The target was Ribonuclease HII.

Target sequence: MLVLGIDEAGRGACIGPMVIAGVLVRKQDEGRLKKLGVRDSKELSPSQRKRLAKEIEKIAKDIIIQKIGPCRIDAYRKEGINLNQLECMKFADIINLLSPDLAIVDCPQVSTGKFEKFLKKMLRVKTELKVENYAERWPAVAAASIIAKVKRDSEIEELKKKYGFRGSGYPGDPETQEWLENWIKNHKDFPDCVRKTWENVKELKKSRFSLLAWLKRI

Starting minibinder: MELEDLEFRVEHDGEEYVIEYYAKENIAYVYDSDGEVVMEHRKNFRKFLRAILSGDLGYRLLSASPLER

All structures and changes in binding were computed predictions, and none was checked by measurement.

## Mutant 1

Combining p.Asp34Lys and p.His41Tyr gave a predicted gain, and this mutant became the template for further substitutions. On the binder's fourth strand, Tyr41 kept histidine's contacts with target Asp62 and Ile64 and also reached Leu98. Lys34 made no lasting contact, so the larger ring seemed the likelier contributor, although neither was tested alone.

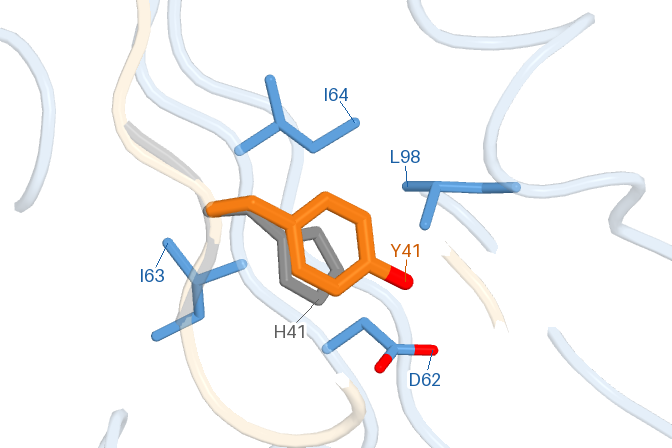
The p.His41Tyr substitution (old side chain gray, new orange) beside target Asp62, Ile64 and Leu98 (blue). In every panel, a dashed line is a polar contact in that particular model; only those that persist from model to model count as bonds in the text.

## Mutant 2

With p.Lys43Phe and p.Ile52Leu, predicted binding was much weaker. The binder's loop residue Lys43 had hydrogen-bonded to the backbone of target Glu57 and Ala60. Phenylalanine, lacking a side-chain donor, merely lay against target Asp62 and Ile63. Binder position 52 lost a marginal contact with target Leu97.

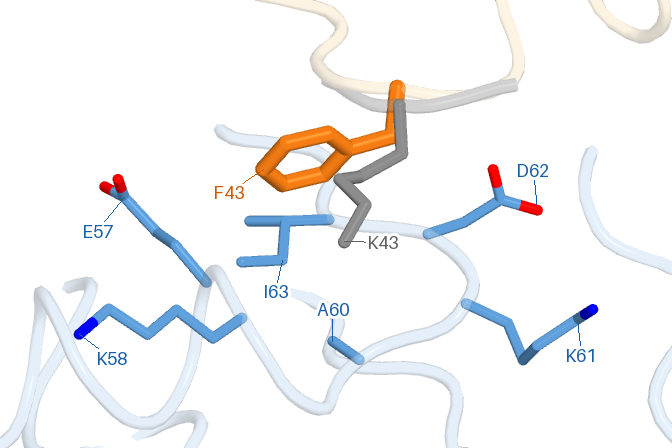
The p.Lys43Phe substitution near target Glu57, Ala60, Asp62 and Ile63.

## Mutant 3

The pair p.Met39Trp and p.Tyr41Lys ranked far lower. Binder Trp39 extended methionine's packing to target Asp93 and Ile94, while binder Lys41 formed a salt bridge with target Asp62 but left Leu98. Either tryptophan's bulk or the missing tyrosine ring may have outweighed the new contacts.

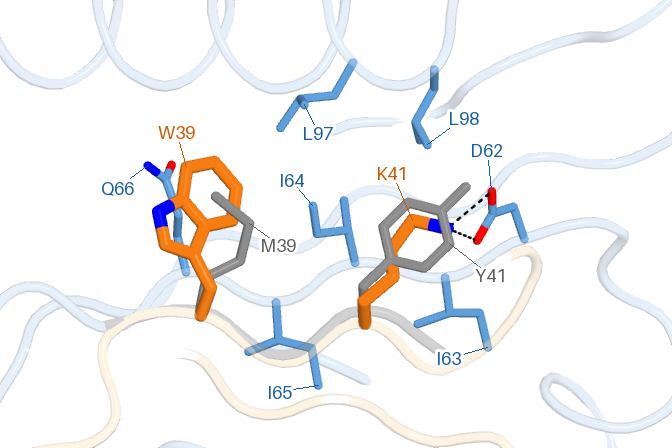
The p.Met39Trp and p.Tyr41Lys substitutions with target Asp62, Ile64, Leu97 and Leu98.

## Mutant 4

Predicted binding was stronger with p.His12Arg and p.Arg42Lys, and both entered the template. From the binder's first strand, Arg12 made a salt bridge to target Asp93, where histidine had lacked a stable partner. Binder Lys42 preserved arginine's salt bridge to target Glu57 and backbone bond to Ile63. The added charge pair plausibly helped, but its effect was not isolated.

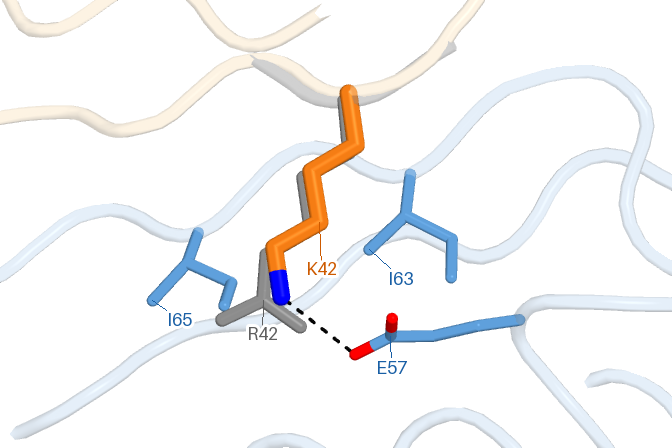
The p.Arg42Lys substitution beside target Glu57, Ile63 and Ile65.

## Mutant 5

Together, p.Val37Ile, p.Phe48Leu and p.Ala64Glu produced a predicted loss. Leu48 in the binder's helix still met target Leu97, but binder Met39, Ala51 and Ile52 no longer did, suggesting that phenylalanine had supported this hydrophobic cluster. Binder Ile37 gained a backbone hydrogen bond to target Lys67, and binder position 64 stayed outside the interface.

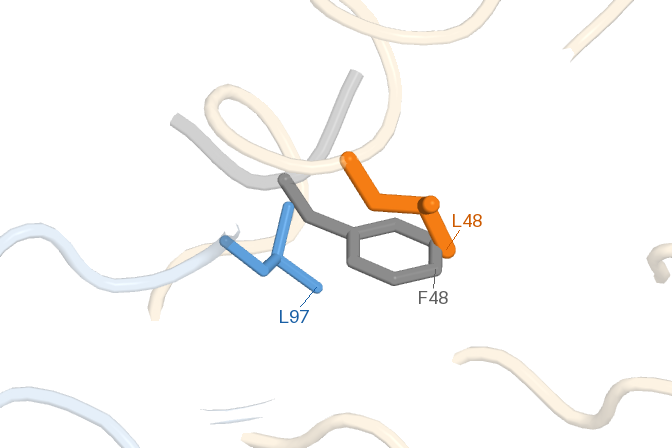
The p.Phe48Leu substitution against target Leu97.

## Mutant 6

The mutant carrying p.Lys42Asn, p.Ile52Glu and p.Leu57Gln ranked far below the template. It could not be placed reliably, so its contacts were unknown. It had removed the charge facing target Glu57 and made the binder's surface polar opposite target Leu97, both plausible costs.

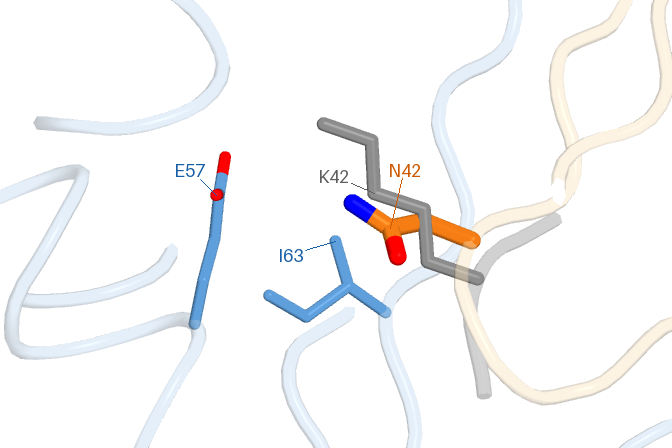
The p.Lys42Asn substitution with target Glu57 and Ile63.

## Mutant 7

Introducing p.Arg12Glu, p.Lys43Gln and p.Ala51Val brought a large predicted loss. Charge reversal at binder position 12 removed the bridge to target Asp93 and probably added repulsion. Binder Gln43 still bonded to the target backbone at Glu57, but no longer at Lys58 or Ala60. Binder Val51 stayed against target Leu97.

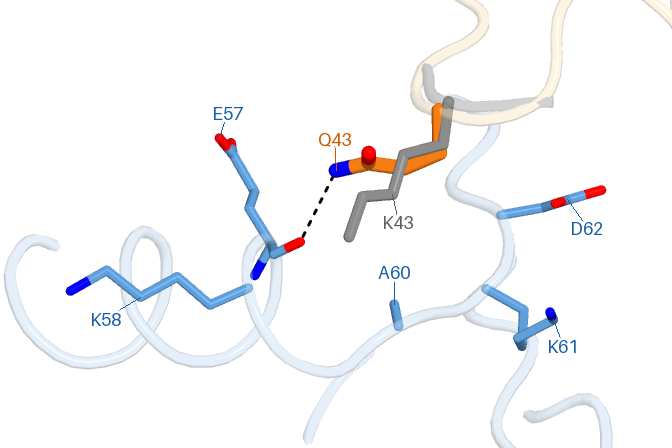
The p.Lys43Gln substitution near target Glu57, Lys58 and Ala60.

## Mutant 8

After p.Val37Ile and p.Tyr41Phe, predicted binding was far weaker. Without the hydroxyl, binder residue 41 lost its hydrogen bond to target Asp62 and traded target Leu98 for Leu97. Binder Lys47 also released the target backbone. Since binder Ile37 only grazed target Lys67, the missing hydroxyl was the likelier cause.

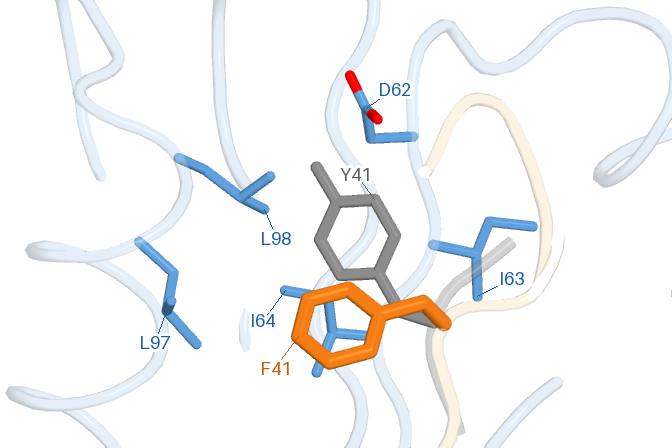
The p.Tyr41Phe substitution among target Asp62, Ile64, Leu97 and Leu98.

## Mutant 9

The combination of p.Glu40Arg and p.Lys42Arg ranked much lower. Binder Arg40 kept its backbone bond to target Ile65 but switched its salt bridge from target Lys151 to Glu57, which binder Arg42 also engaged. Arginine had served at position 42 before, so I suspected the extra positive charge near target Lys151.

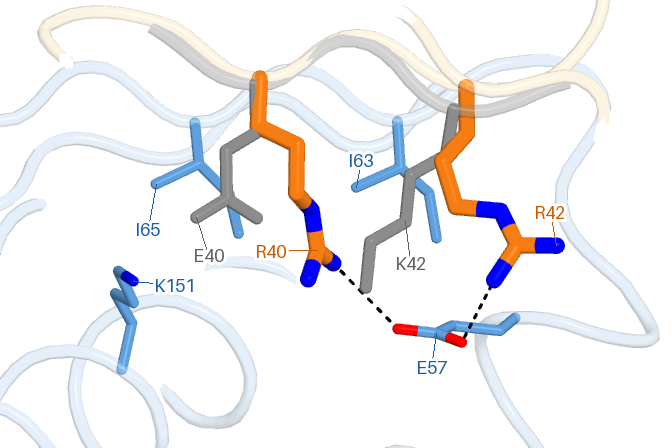
The p.Glu40Arg and p.Lys42Arg substitutions with target Glu57, Ile65 and Lys151.

## Mutant 10

For p.Lys42Thr with p.Ala51Leu, the predicted loss was large. Binder Thr42 maintained backbone pairing with target Ile63 but, being short and neutral, could not bridge to Glu57, which may have been costly. Binder Leu51 contacted target Leu97, as alanine had.

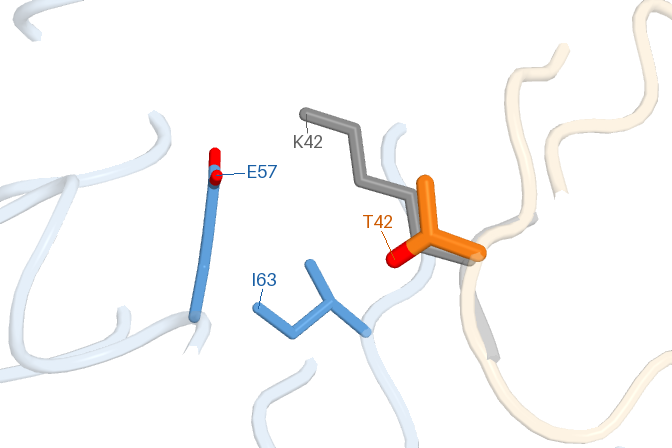
The p.Lys42Thr substitution beside target Glu57 and Ile63.

## Mutant 11

Pairing p.Arg12Gly with p.Glu40Lys made predicted binding much weaker. No dependable bound arrangement emerged. Glycine could not replace arginine's bridge to target Asp93, and binder Lys40 might have been repelled by target Lys151, glutamate's former partner.

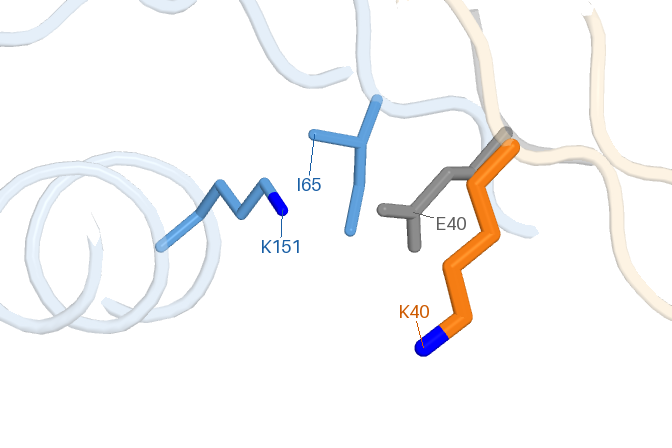
The p.Glu40Lys substitution with target Ile65 and Lys151.

## Mutant 12

With p.Tyr41Trp and p.Lys43Glu, the design ranked far lower. Binder Trp41 retained tyrosine's contacts and added target Leu97, whereas binder Glu43 lost lysine's hydrogen bonds to the target backbone. A carboxylate probably suited neither those carbonyls nor nearby target Glu57 and Asp62, though tryptophan may also have contributed.

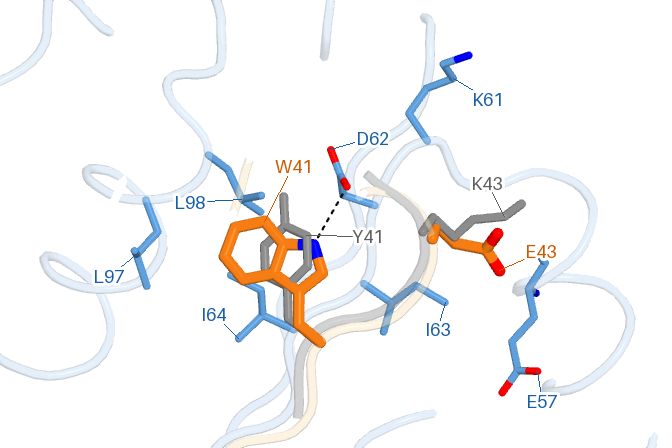
The p.Tyr41Trp and p.Lys43Glu substitutions near target Glu57, Asp62, Ile64 and Leu97.

## Mutant 13

The set p.Val38Ser, p.Glu40Ile and p.Ala51Ile ranked higher and became the template. Binder Ser38 and Ile40 kept their backbone bonds to target Lys67 and Ile65, although the bridge to target Lys151 disappeared. Binder Ile51 offered target Leu97 a larger hydrophobic side chain, while binder Ile52 lost that contact. The contacts did not clearly explain the predicted gain.

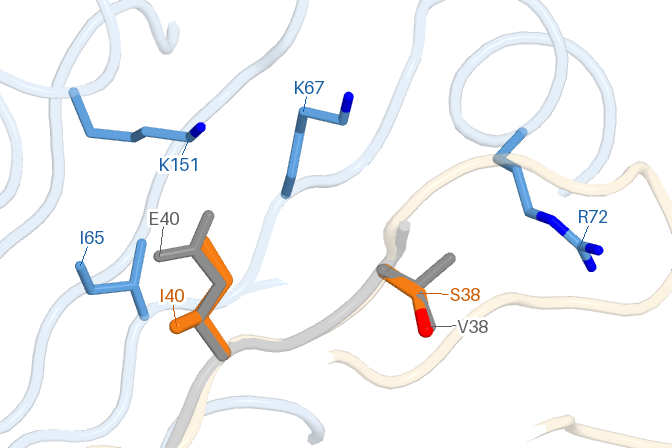
The p.Glu40Ile and p.Val38Ser substitutions beside target Ile65, Lys67 and Lys151.

## Mutant 14

Adding p.Asp32Trp, p.Val37Trp and p.Lys43Ile led to a large predicted loss. The binder shifted: its Trp32 touched target Arg72 without aspartate's salt bridge, its Trp37 remained peripheral, and its Ile43 met target Leu98 instead of bonding to the backbone. Losing these polar anchors may have allowed the movement.

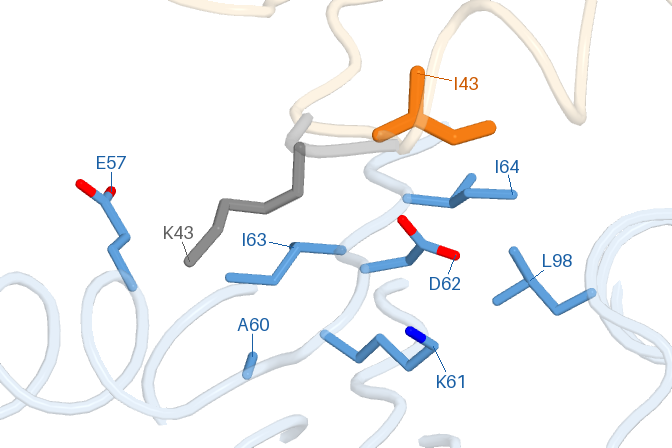
The p.Lys43Ile substitution with target Glu57, Ala60 and Leu98.

## Mutant 15

Predicted binding was far weaker with p.Ile51Phe and p.Leu57Phe. Binder Phe51 reached target Asn96 as well as Leu97, but binder residues 39 and 57 both lost Leu97. The rings may have been too bulky to fit together around it.

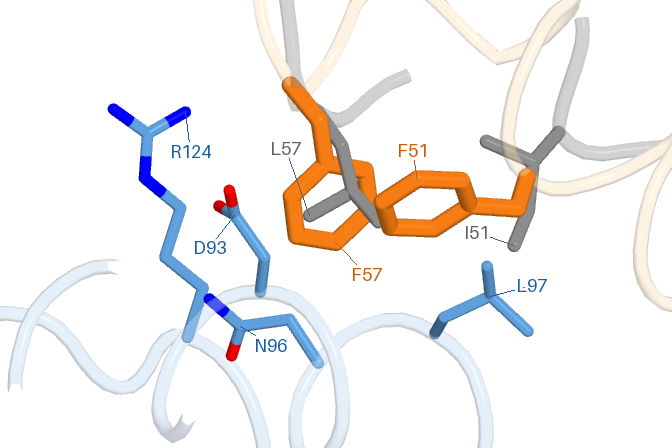
The p.Leu57Phe and p.Ile51Phe substitutions near target Asn96, Leu97 and Arg124.

## Mutant 16

Making p.Glu15Leu, p.Lys42Gly and p.Leu57Ser together gave a steep predicted loss. The binder's placement was too uncertain to assign contacts. It lacked the side chains that had bridged to target Arg72 and Glu57 and a leucine that had covered target Leu97, any of which could have mattered.

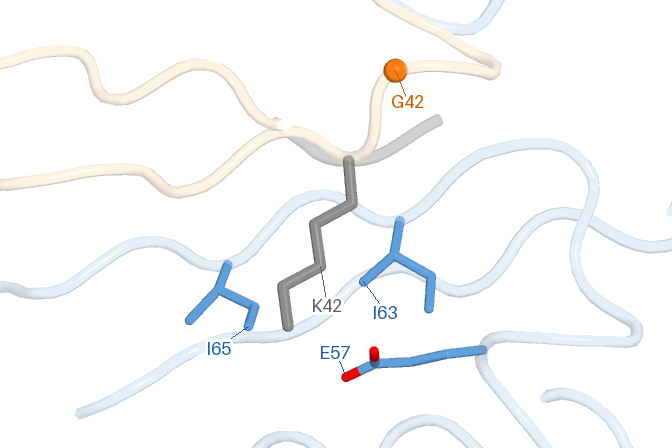
The p.Lys42Gly substitution, overlaid on the template's pose, with target Glu57, Ile63 and Ile65.

## Mutant 17

The substitutions p.Lys42Leu, p.Lys47Arg and p.Leu57Tyr left the design ranked lower. Binder Leu42 rested against target Glu57 without a salt bridge, and binder Arg47 lost lysine's bonds to target Asp62 and the Leu98 backbone. Binder Tyr57, like phenylalanine before it, missed target Leu97. Their separate costs were unresolved.

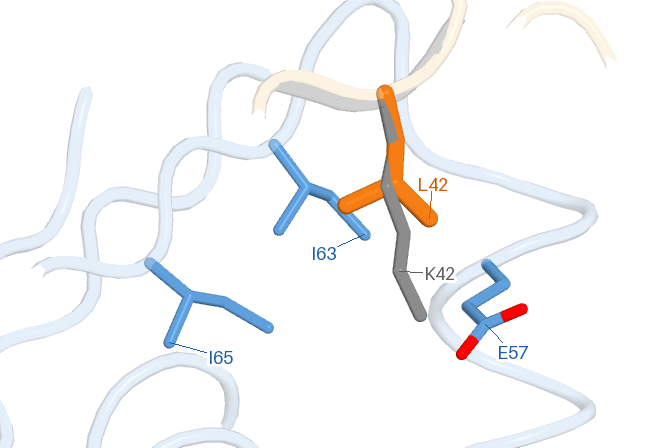
The p.Lys42Leu substitution beside target Glu57, Ile63 and Ile65.

## Mutant 18

With p.Ile40Tyr and p.Lys43Phe came a large predicted loss. The binder moved, losing backbone pairing with target Ile65 and Lys67 as its Tyr40 settled against target Ile64 and Leu97. Binder Phe43 only brushed target Asp62, again suggesting that lysine's hydrogen bonds mattered.

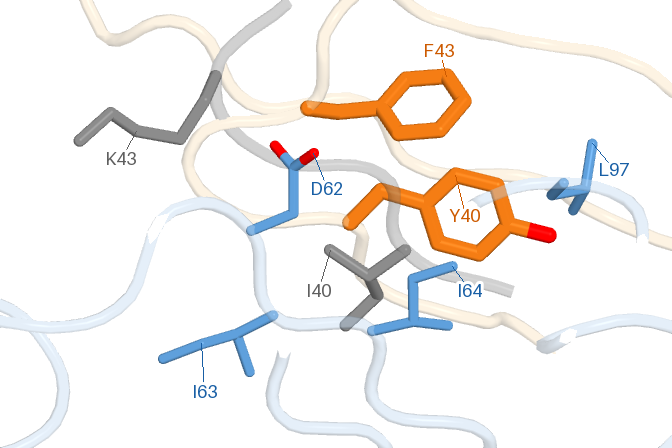
The p.Lys43Phe and p.Ile40Tyr substitutions, with the template overlaid on the new pose, near target Asp62, Ile64 and Leu97.

## The final design

Mutant 13 was the best overall and ranked far above the start. It carried p.His12Arg, p.Asp34Lys, p.Val38Ser, p.Glu40Ile, p.His41Tyr, p.Arg42Lys and p.Ala51Ile.

Final sequence: MELEDLEFRVERDGEEYVIEYYAKENIAYVYDSKGEVSMIYKKNFRKFLRIILSGDLGYRLLSASPLER

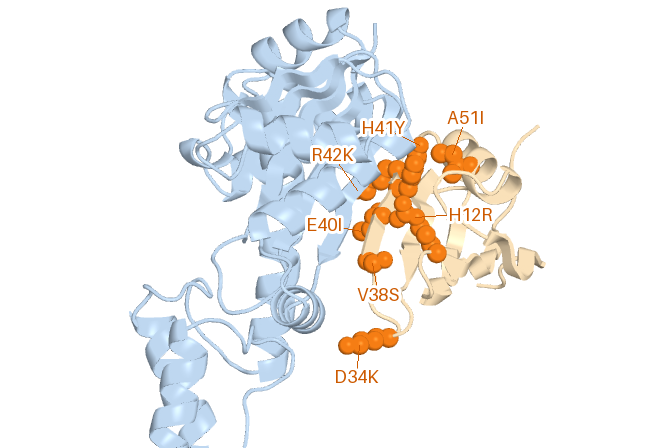
The final complex, with the target pale blue, the binder pale orange and side chains changed from the start as orange spheres.

The predictions favored a binder strand pairing through positions 38, 40 and 42 with the backbone of target Lys67, Ile65 and Ile63. Around it they favored complementary charges: binder Arg12 for target Asp93, binder Glu15 and Asp32 for target Arg72, binder Lys42 for target Glu57, and binder Lys47 for target Asp62. The binder's Lys43 suited the target's backbone carbonyls, and its Tyr41 supplied both a packing ring and a donor for target Asp62. Target Leu97 was best covered by the binder's hydrophobic Met39, Phe48, Ile51 and Leu57.

Because substitutions always came in groups, individual preferences remained inferences. On that footing, the predictions argued against replacing binder Lys43 or Leu57, removing positive charge at 12 or 42, adding it at 40, dropping the donor at 41, or crowding target Leu97 with extra aromatic rings.